The target is a Cthe-2314-like HEPN domain-containing protein from the Parcubacteria group, possibly just one domain of it. The site lies where several helices and their adjoining loops meet, mixing hydrophobic side chains, charged groups and exposed backbone.

Target sequence: MQKKLNNKTLTPKQLESKIWKRLKRIDKLNFLESYAVFMGKVQIIEMALKNILINKYKYEEDRIEKWTLDGLIRELKRLKLRGDFTSLLEELKDYRNYIAHDLLADYALMKKLFGTKADRLSWKRLRQGLFIVEKTIQVHDFLMENTNAKT

The starting design, a 65-residue minibinder: DIIYYPLFLFASPGNYERAVVNTVEQQDSKEKKKEILDYALNEFKKTGDKKRIKIVEKLIKKYVQ

This is the structural model for those sequences.
């Protein structure tokens, strides 16, 4: 087995290890703090996608400044950005939609009815979201380091 | 175009087929589609992922044959 990878590859094992390492840094946060981290990292992804449109596709910042994740993904798909990356973005969008619309309301209701003991399922869903948003960030950063030569 | 493992190797189980289809549909020839699917098949055979192997074999029949 070769010791180093040619062409600056990233193996699934290496990626997973990076994700878990980053997630360990926020292990001590409570539910609402972790929720805020998730939403903040989604905003980081939105900014990164806008930068792709500006730098690679030469969009004017004013045109796209107020676009959200849904619109950014749709436009990048129209521009034929690599489909394996846009599929990861679609998965993130699905988690963002669930977490934004259902999870926080469910958490508030469960906490009101059962206190702090009844939120284990909400935590599972949030941790899944945190995993996928961190995966998205790591994959994006890898692509920008290794394919962004002229933008 | 492909600098490392295709990103669909990283897809969650529920998103895997969508990721492969989206990648394959962007290719402009059967030869490029075959290259991607053969690479995916080989990688999944290394890990023994029978579910993903079946999906890729189905896609080979659809897009290459």
């Amino acid at each position: 087995m070769q010791k180093k990878l040619n062409n600056k590859t990233l193996t699934p094992k290496q990626l997973e290890s990076k994700i878990w390492k980053r997630l360990k840094r926020i292990d001590k946060l409570n539910f609402l703090e972790s929720y805020a981290v998730f939403m903040g990292k989604v905003q980081i992804i939105e900014m990164a996608l806008k930068n792709i449109l500006i730098n690679k596709y030469k969009y004017e910042e004013d045109r796209i400044e107020k676009w959200t994740l849904d619109g950014l993904i749709r436009e990048l798909k129209r521009l034929k950005l690599r489909g394996d990356f846009t599929s990861l973005l679609e998965e993130l969008k699905d988690y963002r939609n669930y977490i934004a619309h259902d999870l926080l309301a469910d958490y508030a209701l469960m906490k009101k009815l059962f206190g702090t003991k009844a939120d284990r399922l909400s935590w599972k869903r949030l941790r899944q979201g945190l995993f996928i948003v961190e995966k998205t960030i790591q994959v994006h950063d890898f692509l920008m380091e290794n394919t962004n030569a002229k933008t | 175009d492909i600098i490392y493992y295709p990103l669909f190797l990283f897809a969650s189980p529920g998103n895997y087929e969508r990721a492969v289809v989206n990648t394959v549909e962007q290719q402009d020839s059967k030869e490029k589609k075959k290259e991607i699917l053969d690479y995916a098949l080989n990688e999944f055979k290394k890990t023994g992922d029978k579910k993903r192997i079946k999906i890729v074999e189905k896609l080979i029949k659809k897009y290459v044959q």

This binder met the site with its N-terminal loop and first helix. All structures and binding changes here were predicted computationally, and none was confirmed by measurement. Each trial was compared with the reference, the best design up to that point.

The first trial put glutamate in place of Phe10, glycine in place of Thr23 and aspartate in place of Gln26, and ranked lower, with no reliable pose. The Phe10 ring had rested on the target's Leu10, Pro12 and Leu15, a greasy patch probably ill suited to a carboxylate. The two helix residues had hydrogen-bonded to target backbone.

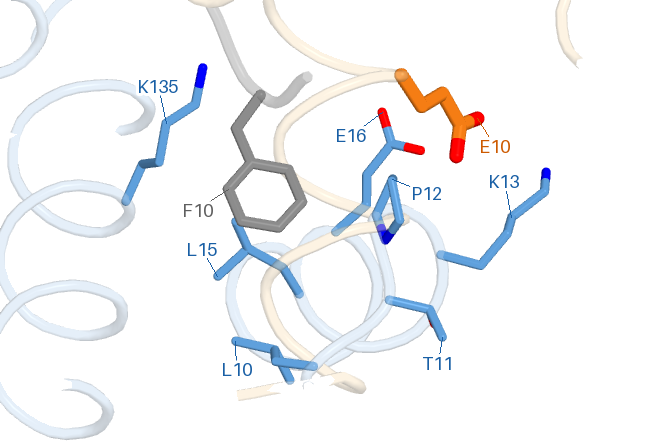
Glutamate in place of Phe10 (old side chain gray, new orange), overlaid on the earlier pose near target Leu10, Pro12 and Leu15 (blue). These views use one predicted model apiece and draw its polar contacts as dashes; the text follows the consensus of the predictions, so the two can differ.

Phenylalanine in place of Tyr5, glutamine in place of Asn22 and methionine in place of Gln26 came out behind in the prediction, without a dependable placement. Tyr5 had leaned on target Leu10, and Asn22 had hydrogen-bonded to target Ser87 and Glu90. Methionine lacks the amide with which Gln26 could bond to the backbone of target Leu81 and Gly83.

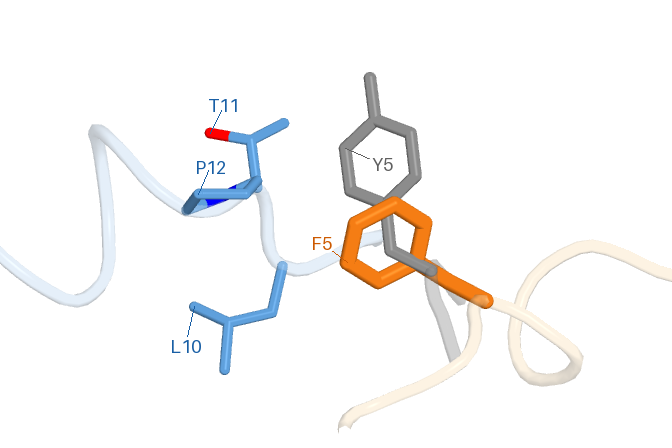
Phenylalanine in place of Tyr5, near target Leu10, Thr11 and Pro12.

Asparagine in place of Asp1, lysine in place of Leu7 and valine in place of Asn22 were predicted to impair binding, and the docking became uncertain. Asp1 had no steady partner, but Leu7 had sat against target Phe85 and Val139, where a charge would plausibly be costly. Valine also removed the polar side chain at position 22.

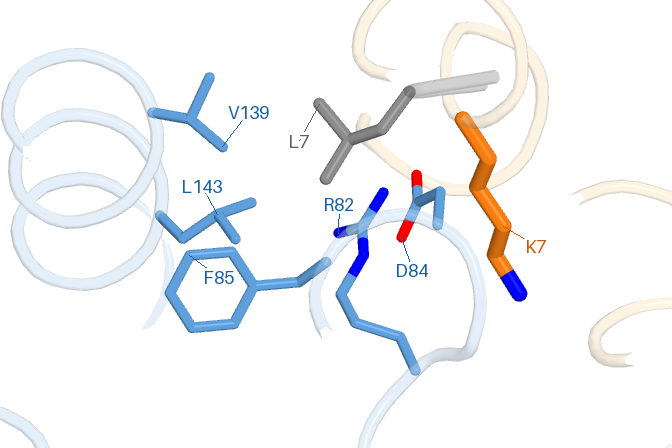
Lysine in place of Leu7, near target Arg82, Phe85 and Val139.

With histidine in place of both Ser12 and Thr23 and tyrosine in place of Gln26, the design was expected to be a weaker binder. No trustworthy pose emerged. All three original residues had made hydrogen bonds, Ser12 to target Glu91 and Thr23 to the backbone of target Asp84, and bulky rings may not reproduce that geometry.

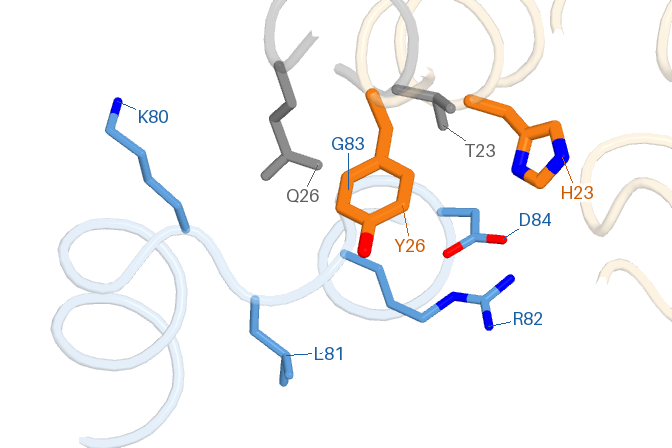
Tyrosine in place of Gln26 and histidine in place of Thr23, near target Leu81 to Asp84.

The next trial, valine in place of Ile3, proline in place of Leu7 and glutamate in place of Arg18, ranked lower and left the pose unresolved. Ile3 had only grazed the target. Proline has no backbone NH, which may have disrupted position 7's bond to target Asp84, while glutamate reversed a charge that had paired with target Glu90 and Asp94.

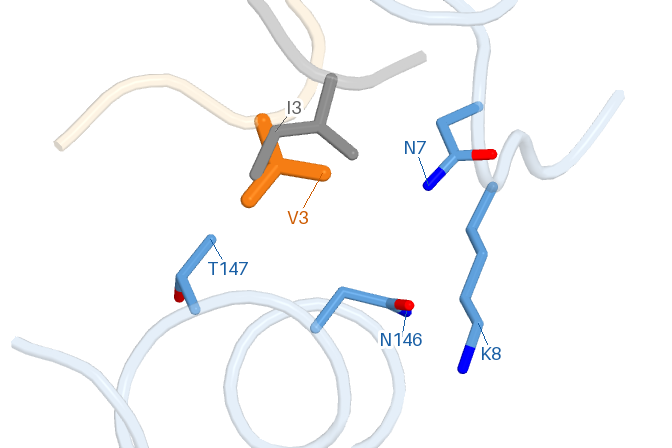
Valine in place of Ile3, near target Asn7, Asn146 and Thr147.

Phenylalanine in place of Leu7 and tyrosine in place of Phe10 came out ahead in the prediction, and this design became the reference. The pose shifted. Phe7 kept a backbone bond to target Asp84, though not leucine's packing. Tyr10 still covered target Leu10 and Leu15, but also reached target Arg82, Asp84 and Val139 and hydrogen-bonded to the backbone of target Leu10. A ring with a polar tip may suit a hydrophobic patch edged by backbone, although neither replacement was tested alone.

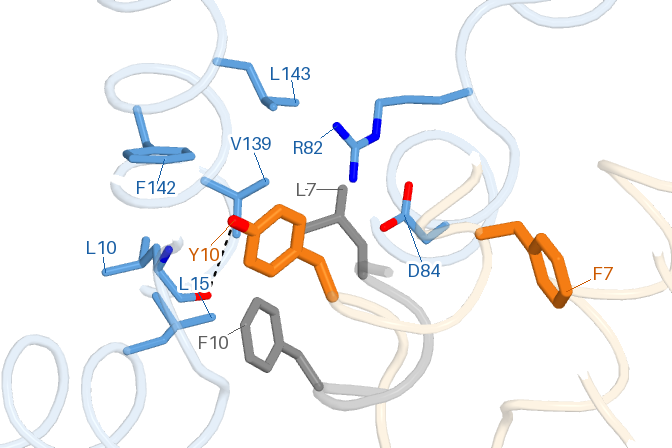
Tyrosine in place of Phe10 and phenylalanine in place of Leu7, near target Leu10, Leu15, Asp84 and Val139.

Alanine in place of Pro6, glutamate in place of Ala19 and threonine in place of Asn22 were expected to hurt badly, and no convincing complex formed. Pro6 had rested on target Arg82, and Asn22 had bonded to target Thr86 and Glu90. Ala19 had lain against target Asp84, so glutamate there probably brought like charges together.

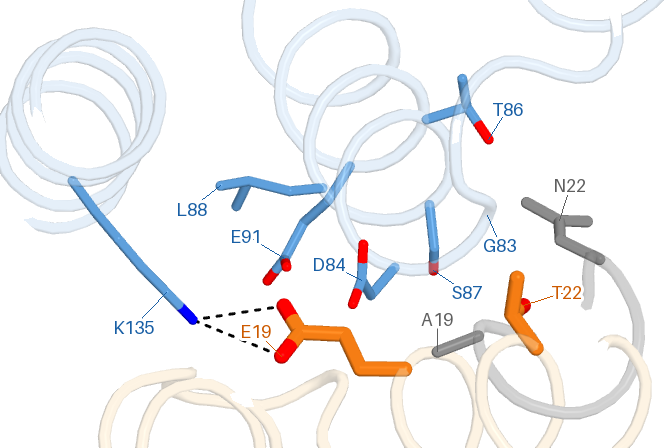
Threonine in place of Asn22 and glutamate in place of Ala19, near target Gly83, Asp84 and Thr86.

Aspartate in place of both Tyr10 and Ser12 ranked far lower, with no settled pose. This removed the ring from the target's leucine patch and put an acid where serine had bonded to target Glu91. Lost packing and charge repulsion are both plausible causes.

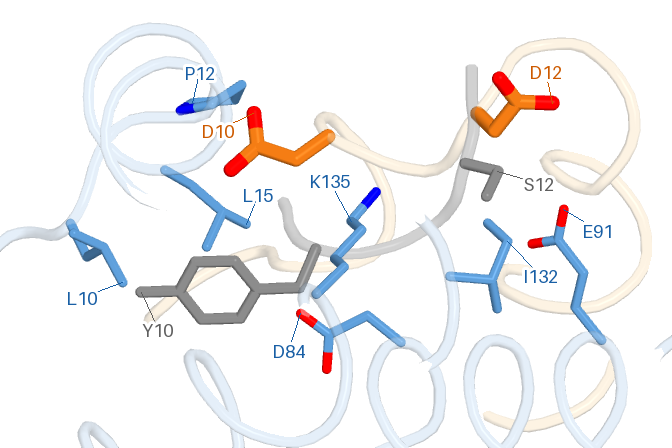
Aspartate in place of Tyr10 and Ser12, overlaid on the earlier pose near target Leu10, Leu15 and Glu91.

Phenylalanine in place of Tyr10, together with asparagine in place of Asp28, was predicted to impair binding, and the placement was doubtful. The former removed the hydroxyl available to the backbone of target Leu10, and the latter the charge behind a salt bridge with target Lys80. Either loss could have mattered.

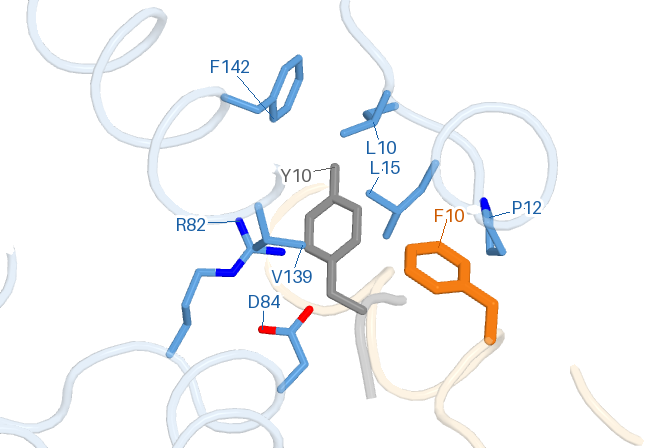
Phenylalanine in place of Tyr10, overlaid on the earlier pose near target Leu10, Leu15 and Val139.

Valine in place of Phe7, phenylalanine in place of Tyr10 and valine in place of Ile53 came out behind in the prediction. In a shifted pose, Val7 packed against target Val139 and Leu143, while position 53 stayed clear of the target. Phe10 covered the leucine patch without bonding to target Leu10, and the binder's Arg18 lost its salt bridge to target Asp94. Two setbacks involving phenylalanine at position 10 suggested that the hydroxyl was useful.

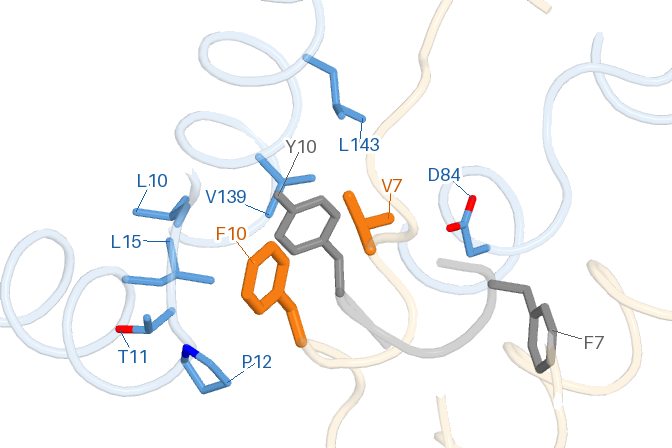
Phenylalanine in place of Tyr10 and valine in place of Phe7, near target Leu10, Val139 and Leu143.

A design with tryptophan in place of Phe8, phenylalanine in place of Leu9 and leucine in place of Arg18 ranked lower and could not be placed reliably. Phe8 had only brushed target Asp84, and Leu9 had rested on target Pro12. The larger rings may have crowded the loop, and leucine could not maintain arginine's salt bridge to target Asp94.

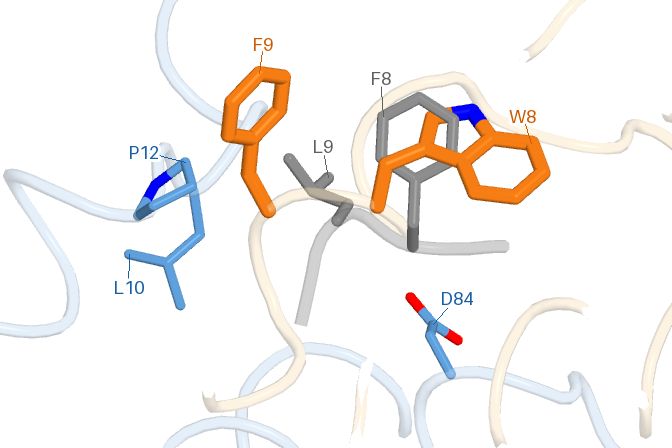
Phenylalanine in place of Leu9 and tryptophan in place of Phe8, overlaid on the earlier pose near target Pro12 and Asp84.

Histidine in place of Phe7, proline in place of Ala11 and glycine in place of Gln26 were predicted to impair binding severely, leaving no credible pose. Ala11 had made little contact, but proline may have distorted the loop, while histidine made position 7 more polar. Glycine, a poor helix former, removed the side chain that had met target Lys80 and Leu81.

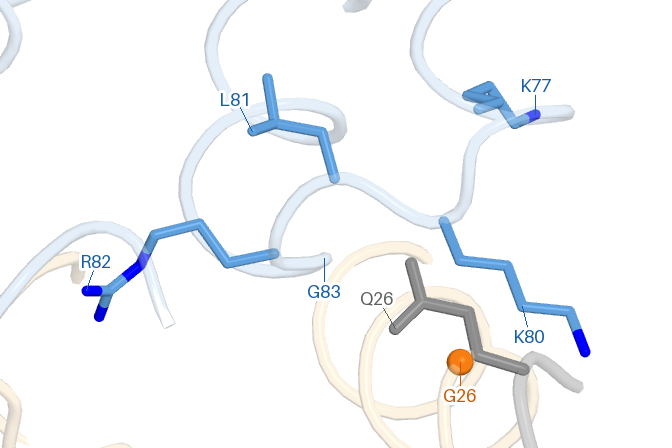
Glycine in place of Gln26, near target Lys80, Leu81 and Arg82.

Tyrosine in place of both Pro6 and Gln26, with serine in place of Asn15, fell far behind in the prediction, and the docking was again uncertain. Asn15 had only skimmed target Ser87 and Glu91. Losing the proline against target Arg82, or the amide beside target Leu81, seems the likelier cause.

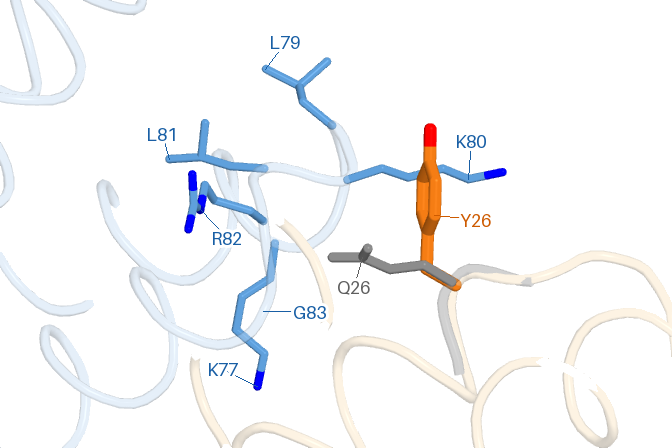
Tyrosine in place of Gln26, overlaid on the earlier pose near target Lys80, Leu81 and Arg82.

Glutamine in place of Asp1, valine in place of Ile2 and serine in place of Phe44 ranked far higher, giving a new reference. None of these positions touched the target steadily before or after, so their contacts do not explain the gain. The pose did shift: the binder's Tyr5 gained a backbone bond to target Arg82 and packed on target Thr9, while Tyr10 gave up some packing.

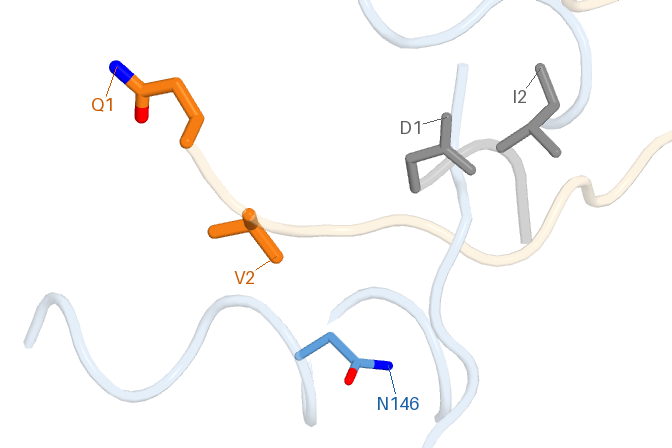
Valine in place of Ile2 and glutamine in place of Asp1, with the old binder overlaid on the new pose near target Asn146.

Glycine in place of Tyr4, phenylalanine in place of Pro6 and isoleucine in place of Val20 were expected to make a much weaker binder. Gly4 traded packing on target Arg82 for a backbone bond, and position 20 stayed out of contact. Phe6 packed on target Phe142 and Leu143, but the pose moved, and the binder's Tyr5 and Phe7 lost their backbone bonds to target Arg82 and Asp84. The new ring may have pushed the loop out of register.

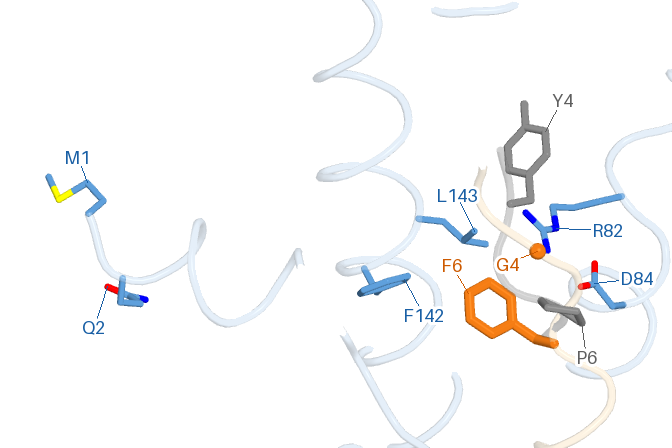
Phenylalanine in place of Pro6 and glycine in place of Tyr4, near target Arg82, Phe142 and Leu143.

Aspartate in place of Tyr4, valine in place of Phe7 and serine in place of Ala19 were predicted to improve binding and were carried forward. Asp4 no longer packed on target Arg82, and Ser19, like alanine, made only glancing contact. Val7 covered less than the ring had, yet kept the backbone bond to target Asp84 and the packing on target Val139 and Leu143. The binder's Tyr5 moved onto target Asn146, and Arg18 lost its salt bridge to target Asp94. These contacts do not clearly account for the gain, but valine was evidently not enough to explain the earlier setback that included it.

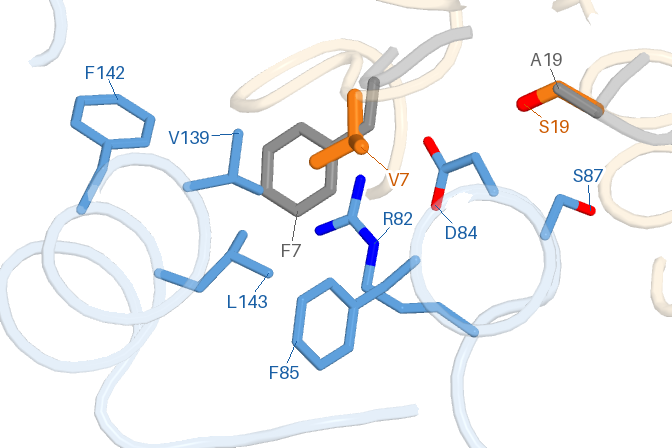
Valine in place of Phe7 and serine in place of Ala19, near target Asp84, Ser87, Val139 and Leu143.

Tryptophan in place of Ala11, glutamine in place of Ser12 and tyrosine in place of Thr23 ranked far lower. Trp11 gained packing on target Ser87 and Leu88, and Tyr23 on target Arg82 and Asp84. However, the pose shifted, and the hydrogen bonds of Ser12 to target Glu91 and Thr23 to target Asp84 disappeared, as did bonds from the binder's Phe8 and Asn15. The added bulk apparently cost more than it supplied.

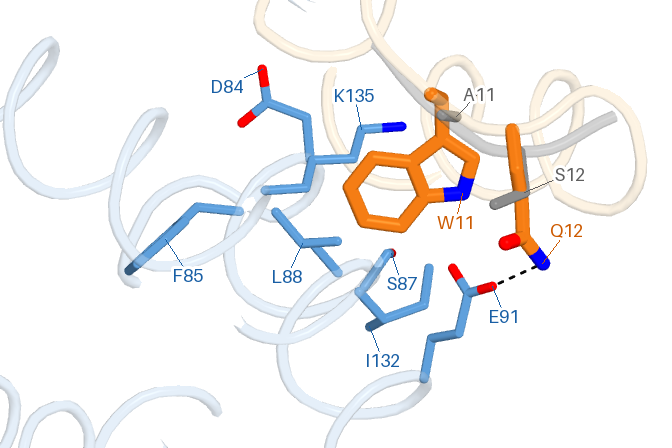
Tryptophan in place of Ala11 and glutamine in place of Ser12, near target Ser87, Leu88 and Glu91.

The best design overall carried Gln1, Val2, Asp4, Val7, Tyr10, Ser19 and Ser44. It ranked far above the start, with a confidently predicted interface.

Its sequence: QVIDYPVFLYASPGNYERSVVNTVEQQDSKEKKKEILDYALNESKKTGDKKRIKIVEKLIKKYVQ

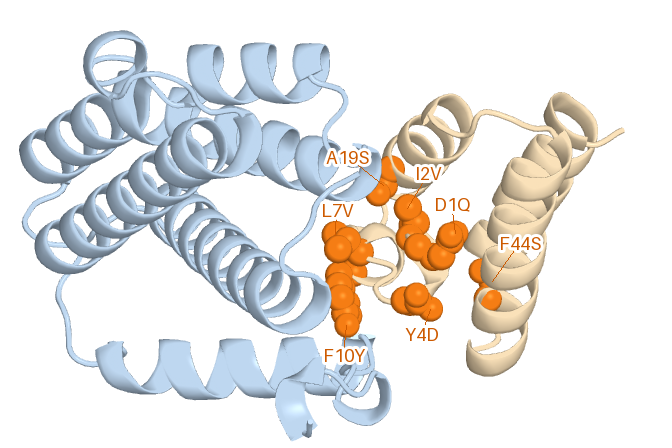
The final complex, with the target pale blue, the binder pale orange and side chains that differ from the start as orange spheres.

Although no replacement was tested alone, the predictions favored a binder loop whose backbone at positions 5, 7 and 8 bonded to target Arg82 and Asp84. They favored Tyr5 against target Phe142 and Asn146, a hydrophobic residue at position 7 against target Val139 and Leu143, and Tyr10 on the target's Leu10, Pro12 and Leu15 patch. Around this core they preferred modest polar side chains: Ser12 for target Glu91, Asn15 and Asn22 for target Ser87, and Thr23 and Gln26 for the target backbone from Leu81 to Asp84. They disfavored designs with charges at binder positions 7 or 10, acids facing the target's acids, new prolines in the loop, or large rings at binder positions 6, 11, 23 and 26.